The starting design is a 90-residue helical minibinder with no dependable predicted position on its target, a DUF86 domain-containing protein from Anaerolineae. Structures and outcomes alike are computed here, with nothing measured.

Target: MQRLEQYINELEKHRPVTLEMLRNEFTRQLAVEWAFQAAIESCTDIAAHLVSVYQLGHPQESRDVYQFLIDTGYLDRPFGQAMMAMVGFRNRLVHLYWDVDVEKLYQYLQEDLKLLRQFRDFTLQIITAEEDSD

Starting binder: SEEEERRERIIRAAEEGQEELLEKYENGELTLQSLVEVFVRVAGELDGNTEEADSVVNQFKPFVDDPDDLEALYAILLRFLSRIIKRARQ

A model of the two together, with the target as the first chain:
């Protein structure tokens, strides 16, 4: 949880940049790509933990965890499907044979950072409820 | 020419960086320090980045403290270096 917040904050630092700055500043590209990959993986790890703790299913791949959360009502379908799409984007970021589309990375930075914040808020609500109960 | 020499330095740094990272990965010796040292070396050739390796390590250290984090960064950096080589050759 603490790490997800750190990744989101790192990404927010880069939101003001232009596409051209992102395209041409390689240290910034690496920082943004890594922070996105790490944030999406953190969300997926949290989702996997919830699936395990609440016994919602047996995932065979990372995106399965979001489908189980959708099917059991923890996440609404549009939001859960958006998180699954982010897993697909993360997989492209780490593949050795795929070029990263800087325009797509910029789109995620400008438009989809809110999904990471929504998932953070979702998990904070669950963690707080668990801490208040026994 | 000067331009051709700069491109050659970039390609050499990126290729040497990939070889170094692959060797360390295969030997179980991959560290955040070694990843960052390769990146800073290549970034210096690309855009004159003067940021020191220790400074970059400190930026990433809070986020990269288990083997899965390190492997993800490794994969991203290898892909990044490949893109640099491809661009420099065009």
């Amino acid at each position: 949880m603490q790490r997800l917040e750190q990744y989101i904050n790192e990404l927010e630092k880069h939101r003001p940049v232009t596409l051209e700055m992102l395209r041409n500043e390689f240290t910034r590209q690496l920082a943004v790509e890594w922070a996105f990959q790490a944030a999406i993986e953190s969300c997926t790890d949290i989702a996997a933990h919830l699936v395990s703790v609440y016994q919602l299913g047996h995932p065979q791949e990372s995106r399965d965890v979001y489908q189980f959360l959708i099917d059991t009502g923890y996440l609404d379908r549009p939001f859960g499907q958006a998180m699954m799409a982010m897993v697909g984007f993360r997989n492209r970021l780490v593949h050795l044979y795929w070029d990263v589309d800087v325009e797509k990375l910029y789109q995620y930075l400008q438009e989809d950072l809110k999904l990471l914040r929504q998932f953070r808020d979702f998990t904070l609500q669950i963690i707080t409820a668990e801490e208040d109960s026994d | 020419s000067e331009e051709e020499e700069r491109r050659e330095r970039i390609i050499r740094a990126a290729e040497e960086g990939q070889e170094e990272l692959l060797e360390k990965y295969e030997n179980g010796e991959l560290t955040l320090q070694s990843l960052v040292e390769v990146f800073v070396r290549v970034a210096g050739e690309l855009d004159g980045n003067t940021e020191e390796a220790d400074s970059v390590v400190n930026q990433f250290k809070p986020f990269v403290d288990d083997p899965d984090d390190l492997e993800a960064l490794y994969a991203i950096l290898l892909r990044f270096l490949s893109r640099i080589i491809k661009r420099a050759r065009q």

Every mutation is made in the binder, and each design is compared with the current lead, the best so far.

## A43M

A43M lengthens Ala43 in helix 2, which has no known partner on the target. Does it improve the fit? No, predicted binding worsens. The binder remains unplaced, so contacts cannot tell us why.

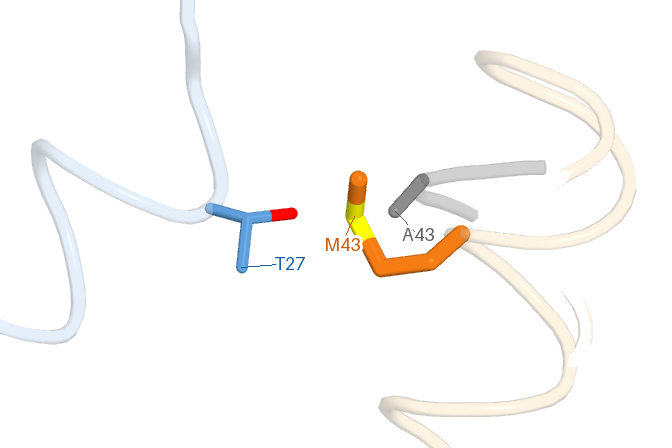
A43M near target Thr27, with the old side chain gray, the new one orange and the target's residues blue. Each close-up shows one of several predicted models, with close polar atoms joined by dashes; only those that persist from model to model count as bonds in the text.

## R83H

R83H replaces Arg83 in helix 4, whose contacts are equally uncertain. What happens to affinity? It is predicted to decrease. No reliable pose emerges, though histidine's shorter reach and usual lack of charge may matter.

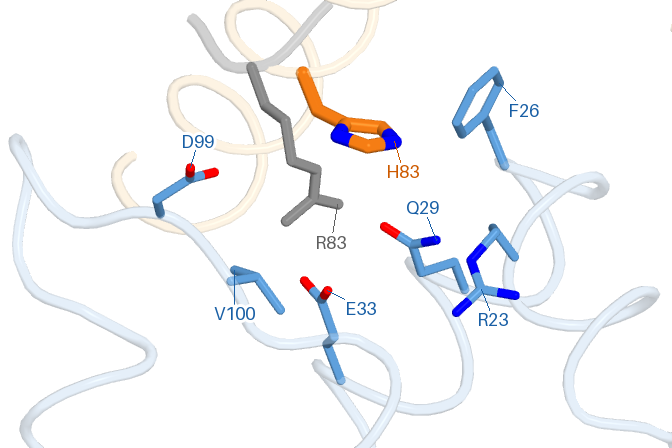
R83H with target Arg23, Phe26, Gln29, Glu33, Asp99 and Val100.

## L46P, F63S and I76M

These mutations alter hydrophobic residues in helices 2, 3 and 4, none with established contacts. Would this design bind any differently? Yes, more weakly in the prediction, again without a settled pose. Proline may disrupt helix 2, but we cannot separate the three effects.

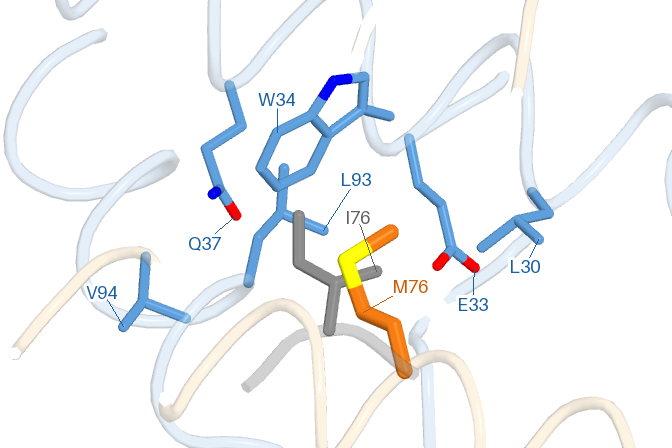
I76M with target Leu30, Glu33, Trp34, Gln37, Leu93 and Val94.

## P62D

P62D trades Pro62 in helix 3, with no known target contact, for a flexible, negative residue. Could that weaken the interaction? Yes, the model suggests it does. Placement stays uncertain and leaves the loss unexplained.

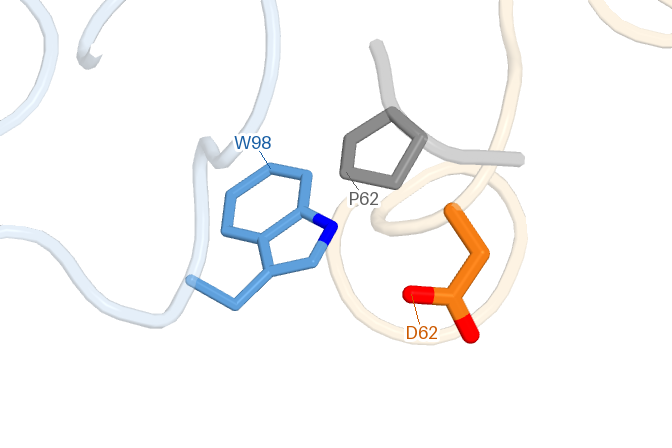
P62D near target Trp98, with the old binder laid onto the new pose.

## V64L

V64L adds one carbon to Val64 in helix 3, whose partners are unresolved. Should we expect binding to stay intact or change? It is predicted to change for the worse, and there is no trustworthy interface to supply a reason.

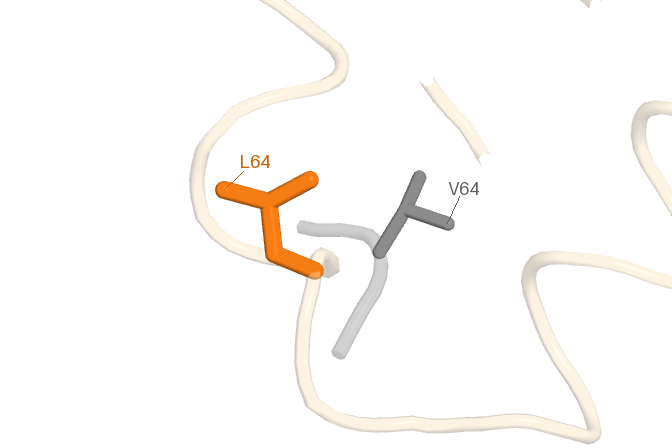
V64L with the old binder laid onto the new pose and no target residue close enough to draw.

## L46K

L46K makes Leu46 in helix 2, still without assigned contacts, positively charged. Does it help or hurt? It hurts predicted binding, and the pose stays unsettled. Both designs that replace this leucine fare worse, so its hydrophobic side chain may be useful.

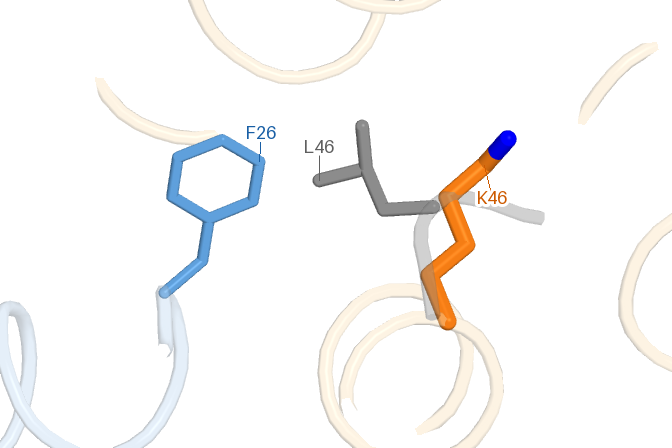
L46K near target Phe26.

## L73F

L73F puts an aromatic ring in place of Leu73 in helix 4, which has no firm contacts. Is the fit any better? No, predicted binding is about unchanged. Phe73 does settle against the target's Leu30 and Trp34, a sensible hydrophobic match, but that brings no clear advantage and the mutation is not kept.

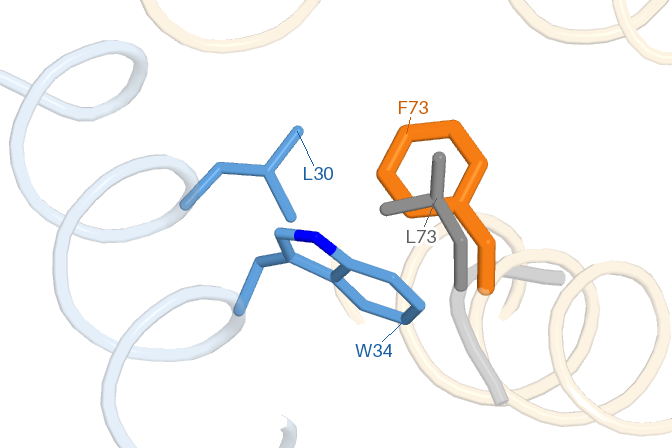
L73F with target Leu30 and Trp34.

## R79H, R83P and R87K

These mutations replace three arginines along helix 4, none reliably placed against the target. How does affinity respond? The computed affinity falls, with no credible pose. Lost charge or a helix bent by proline could contribute, and R83H has already fared worse alone.

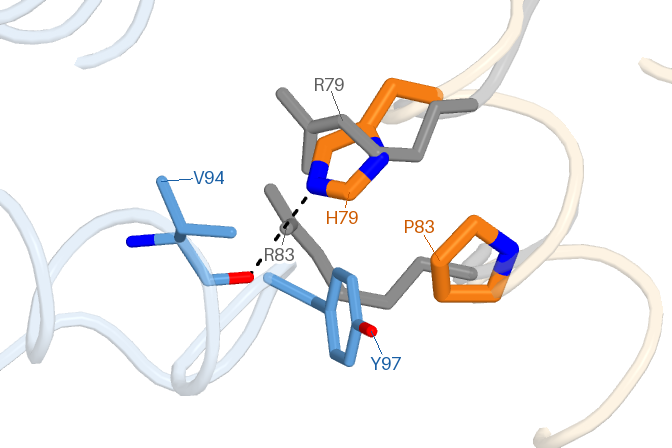
R79H and R83P near target Val94 and Tyr97, with the old binder laid onto the new pose.

## F60L

F60L removes the ring of Phe60 in helix 3, whose contacts are unknown. Would the binder hold on any differently? No, essentially no differently in the model. The pose remains uncertain, and the current lead keeps phenylalanine.

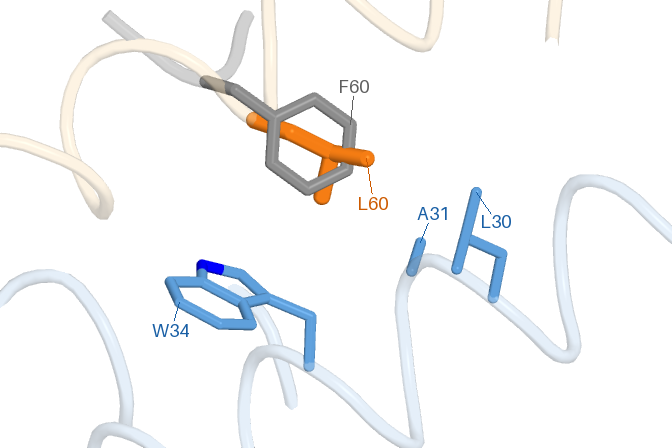
F60L with target Leu30, Ala31 and Trp34.

## R79F

R79F swaps Arg79 in helix 4, with no defined partner, for a hydrophobic ring. Might this weaken the interaction? Yes, it is predicted to. The binder is still unplaced, so we can only suspect that losing charge and hydrogen-bond donors matters.

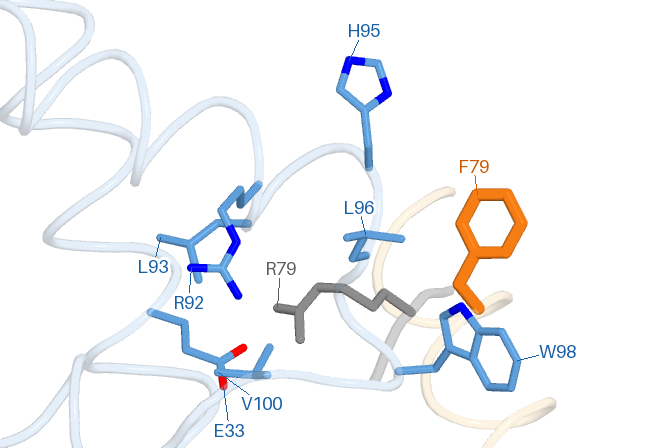
R79F with target Glu33, Arg92, Leu93, His95, Leu96, Trp98 and Val100.

## F60L, L73H and L78P

Here F60L in helix 3 accompanies replacements of Leu73 and Leu78 in helix 4, all at positions without settled contacts. Is binding preserved or altered? It is altered for the worse in the prediction, with no dependable pose. Since F60L alone is roughly neutral, suspicion falls on the more polar histidine, the helix-breaking proline or the combination.

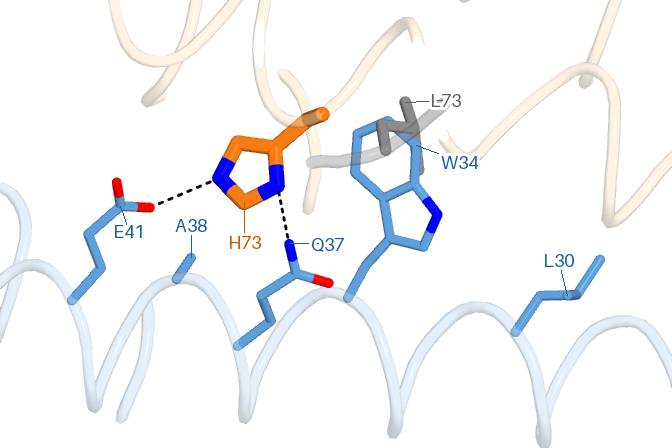
L73H with target Leu30, Trp34, Gln37, Ala38 and Glu41.

## F80W

F80W enlarges the ring of Phe80 in helix 4, which has no established contacts. Does that help or hurt? It helps predicted binding greatly, and this design becomes the current lead.

The binder now has a well-defined pose. Trp80 rests against the target's Phe26 and Leu30 and hydrogen bonds to the Phe26 backbone. Tryptophan offers a broader hydrophobic face than phenylalanine, plus a ring NH that can donate a hydrogen bond. Together these probably anchor the helix in one orientation.

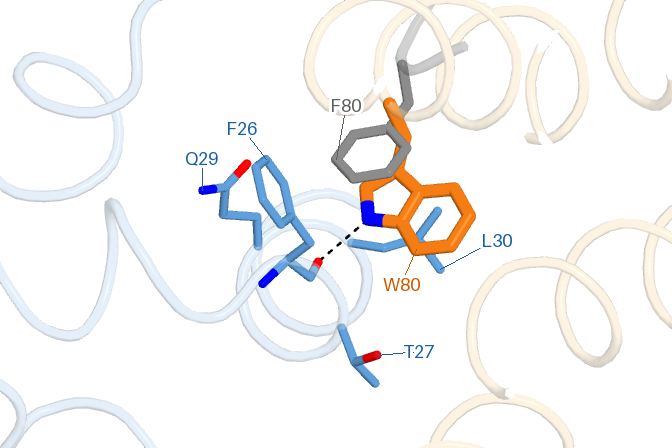
F80W with target Phe26, Thr27, Gln29 and Leu30.

## R79K

With Trp80 in place, R79K revisits helix 4. Arg79 forms a salt bridge with the target's Glu33, lies against Leu93 and hydrogen bonds to the backbone of Arg92, Leu93, His95 and Trp98. Does lysine improve complementarity? Yes, predicted binding improves, and R79K is carried forward.

Lys79 gives up the salt bridge but keeps those backbone bonds, and it now leans on the target's Leu96 instead of Leu93. The binder's Ile76 meanwhile exchanges target Leu30 for Val94. Where a target helix ends in a loop, exposed backbone carbonyls welcome a positive group. Lysine's compact tip may fit among them better than arginine's broad one, whereas the phenylalanine tried earlier could not bond to them.

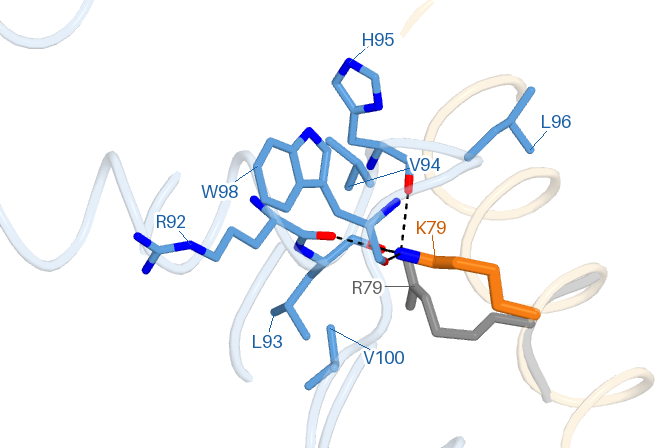
R79K with target Arg92, Leu93, Val94, His95, Leu96, Trp98 and Val100.

## R87D

R87D reverses a charge farther along helix 4. Arg87 hydrogen bonds to the target's Asn24 and the backbone of Arg23, and lies against Phe26. What is the effect on affinity? Predicted affinity drops sharply, and the current lead stands.

The well-defined pose is lost. Aspartate is short and cannot donate those hydrogen bonds, so a second anchor beside Trp80 probably disappears.

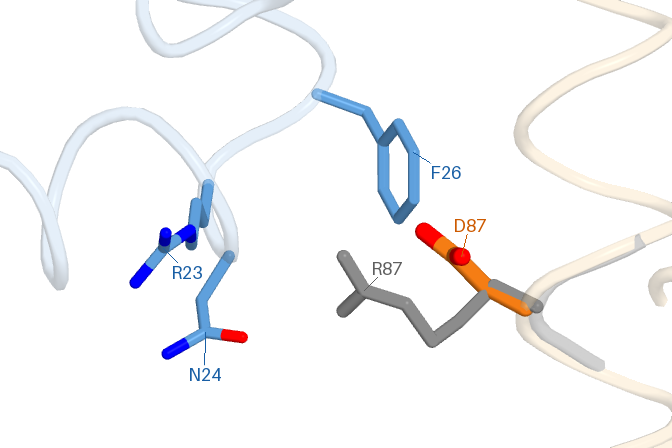
R87D with target Arg23, Asn24 and Phe26, the variant laid onto the earlier design's pose.

## Q59R

Q59R adds positive charge in helix 3, where Gln59 touches and hydrogen bonds to the target's Glu10. Would this design bind differently from the current lead? Yes, it is predicted to bind more weakly, so glutamine stays.

Arg59 forms a salt bridge with Glu10 and a backbone hydrogen bond with the target's Tyr7, but it also approaches the target's Lys13. Repulsion there may outweigh the gain. A charge has to suit the whole neighborhood it enters.

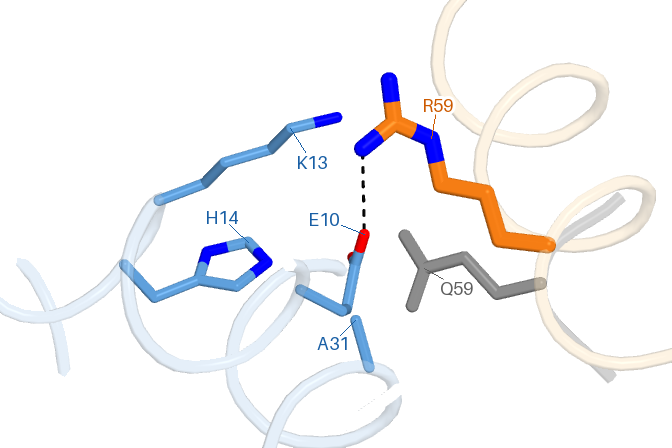
Q59R with target Glu10, Lys13, His14 and Ala31.

## V56T, F63S and D69Q

In helix 3, V56T replaces Val56, which contacts the target's Thr27 and Ala31. F63S replaces Phe63, which lies against target Arg3 and Tyr7 and makes a backbone hydrogen bond with Arg3. In helix 4, D69Q replaces Asp69, which only grazes target Trp34. Could these mutations weaken the interaction? That is unlikely; the model says they strengthen it, and all three are kept.

Thr56 retains only Ala31, Ser63 meets Trp34, and Gln69 sits against Trp34 while hydrogen bonding to the target's Gln37. Elsewhere in the binder, Gln59 gains a backbone hydrogen bond with Trp34, Pro62 reaches Arg3, Ile76 regains Leu30 and Val64 leaves Trp34.

A smaller residue at 63 and a longer, neutral one at 69 may let the binder settle around the target's tryptophan, but no mutation can be credited alone. F63S also appears in an earlier, weaker design, with different companions and without Trp80.

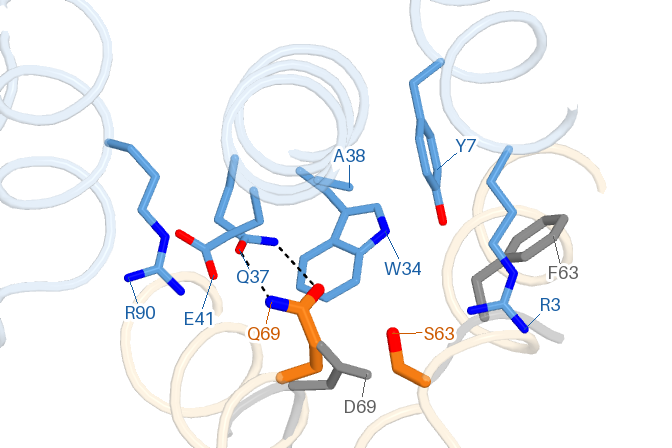
D69Q and F63S with target Arg3, Tyr7, Trp34, Gln37, Ala38, Glu41 and Arg90.

## What this target asks of a binder

The best design overall combines V56T, F63S, D69Q, R79K and F80W. It has a confident modelled interface and is predicted to bind far better than the start.

Final binder: SEEEERRERIIRAAEEGQEELLEKYENGELTLQSLVEVFVRVAGELDGNTEEADSTVNQFKPSVDDPDQLEALYAILLKWLSRIIKRARQ

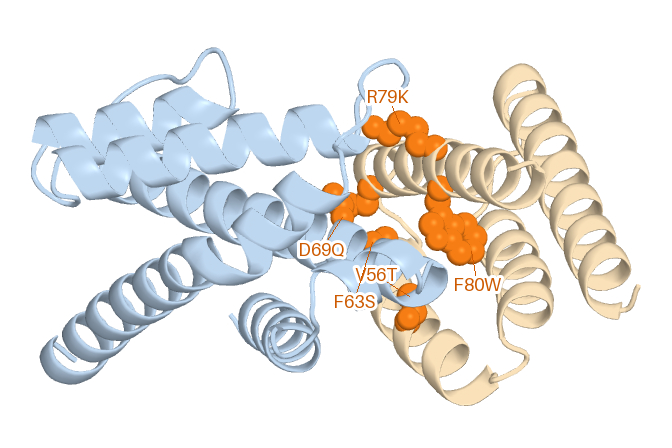
The final complex, with the target pale blue, the binder pale orange and side chains that differ from the start as orange spheres.

The predictions favor hydrophobic cover over the target's Phe26, Leu30 and Trp34. The binder's Trp80 brings the largest gain, pairing a broad ring with a backbone hydrogen bond. Around it, binder Leu46 and Ile84 meet Phe26, Phe39 and Leu77 meet Leu30, and Phe60, Leu73 and Ile76 meet Trp34. Resizing the hydrophobic residue at 60 or 73 makes little difference in the starting design.

They also favor positive hydrogen-bond donors along helix 4. Lys79 serves the backbone around the target's His95, Arg83 reaches target Gln29, Glu33 and Asp99, and Arg87 holds target Arg23 and Asn24. Neutral polar residues suit binder position 59 and, as a group, positions 56, 63 and 69.

The predictions argue against aspartate at binder position 87, phenylalanine at 79, histidine at 83, lysine at 46 and arginine at 59, beside the target's Lys13. Every design that adds proline within a helix also fares worse, although each carries other mutations too.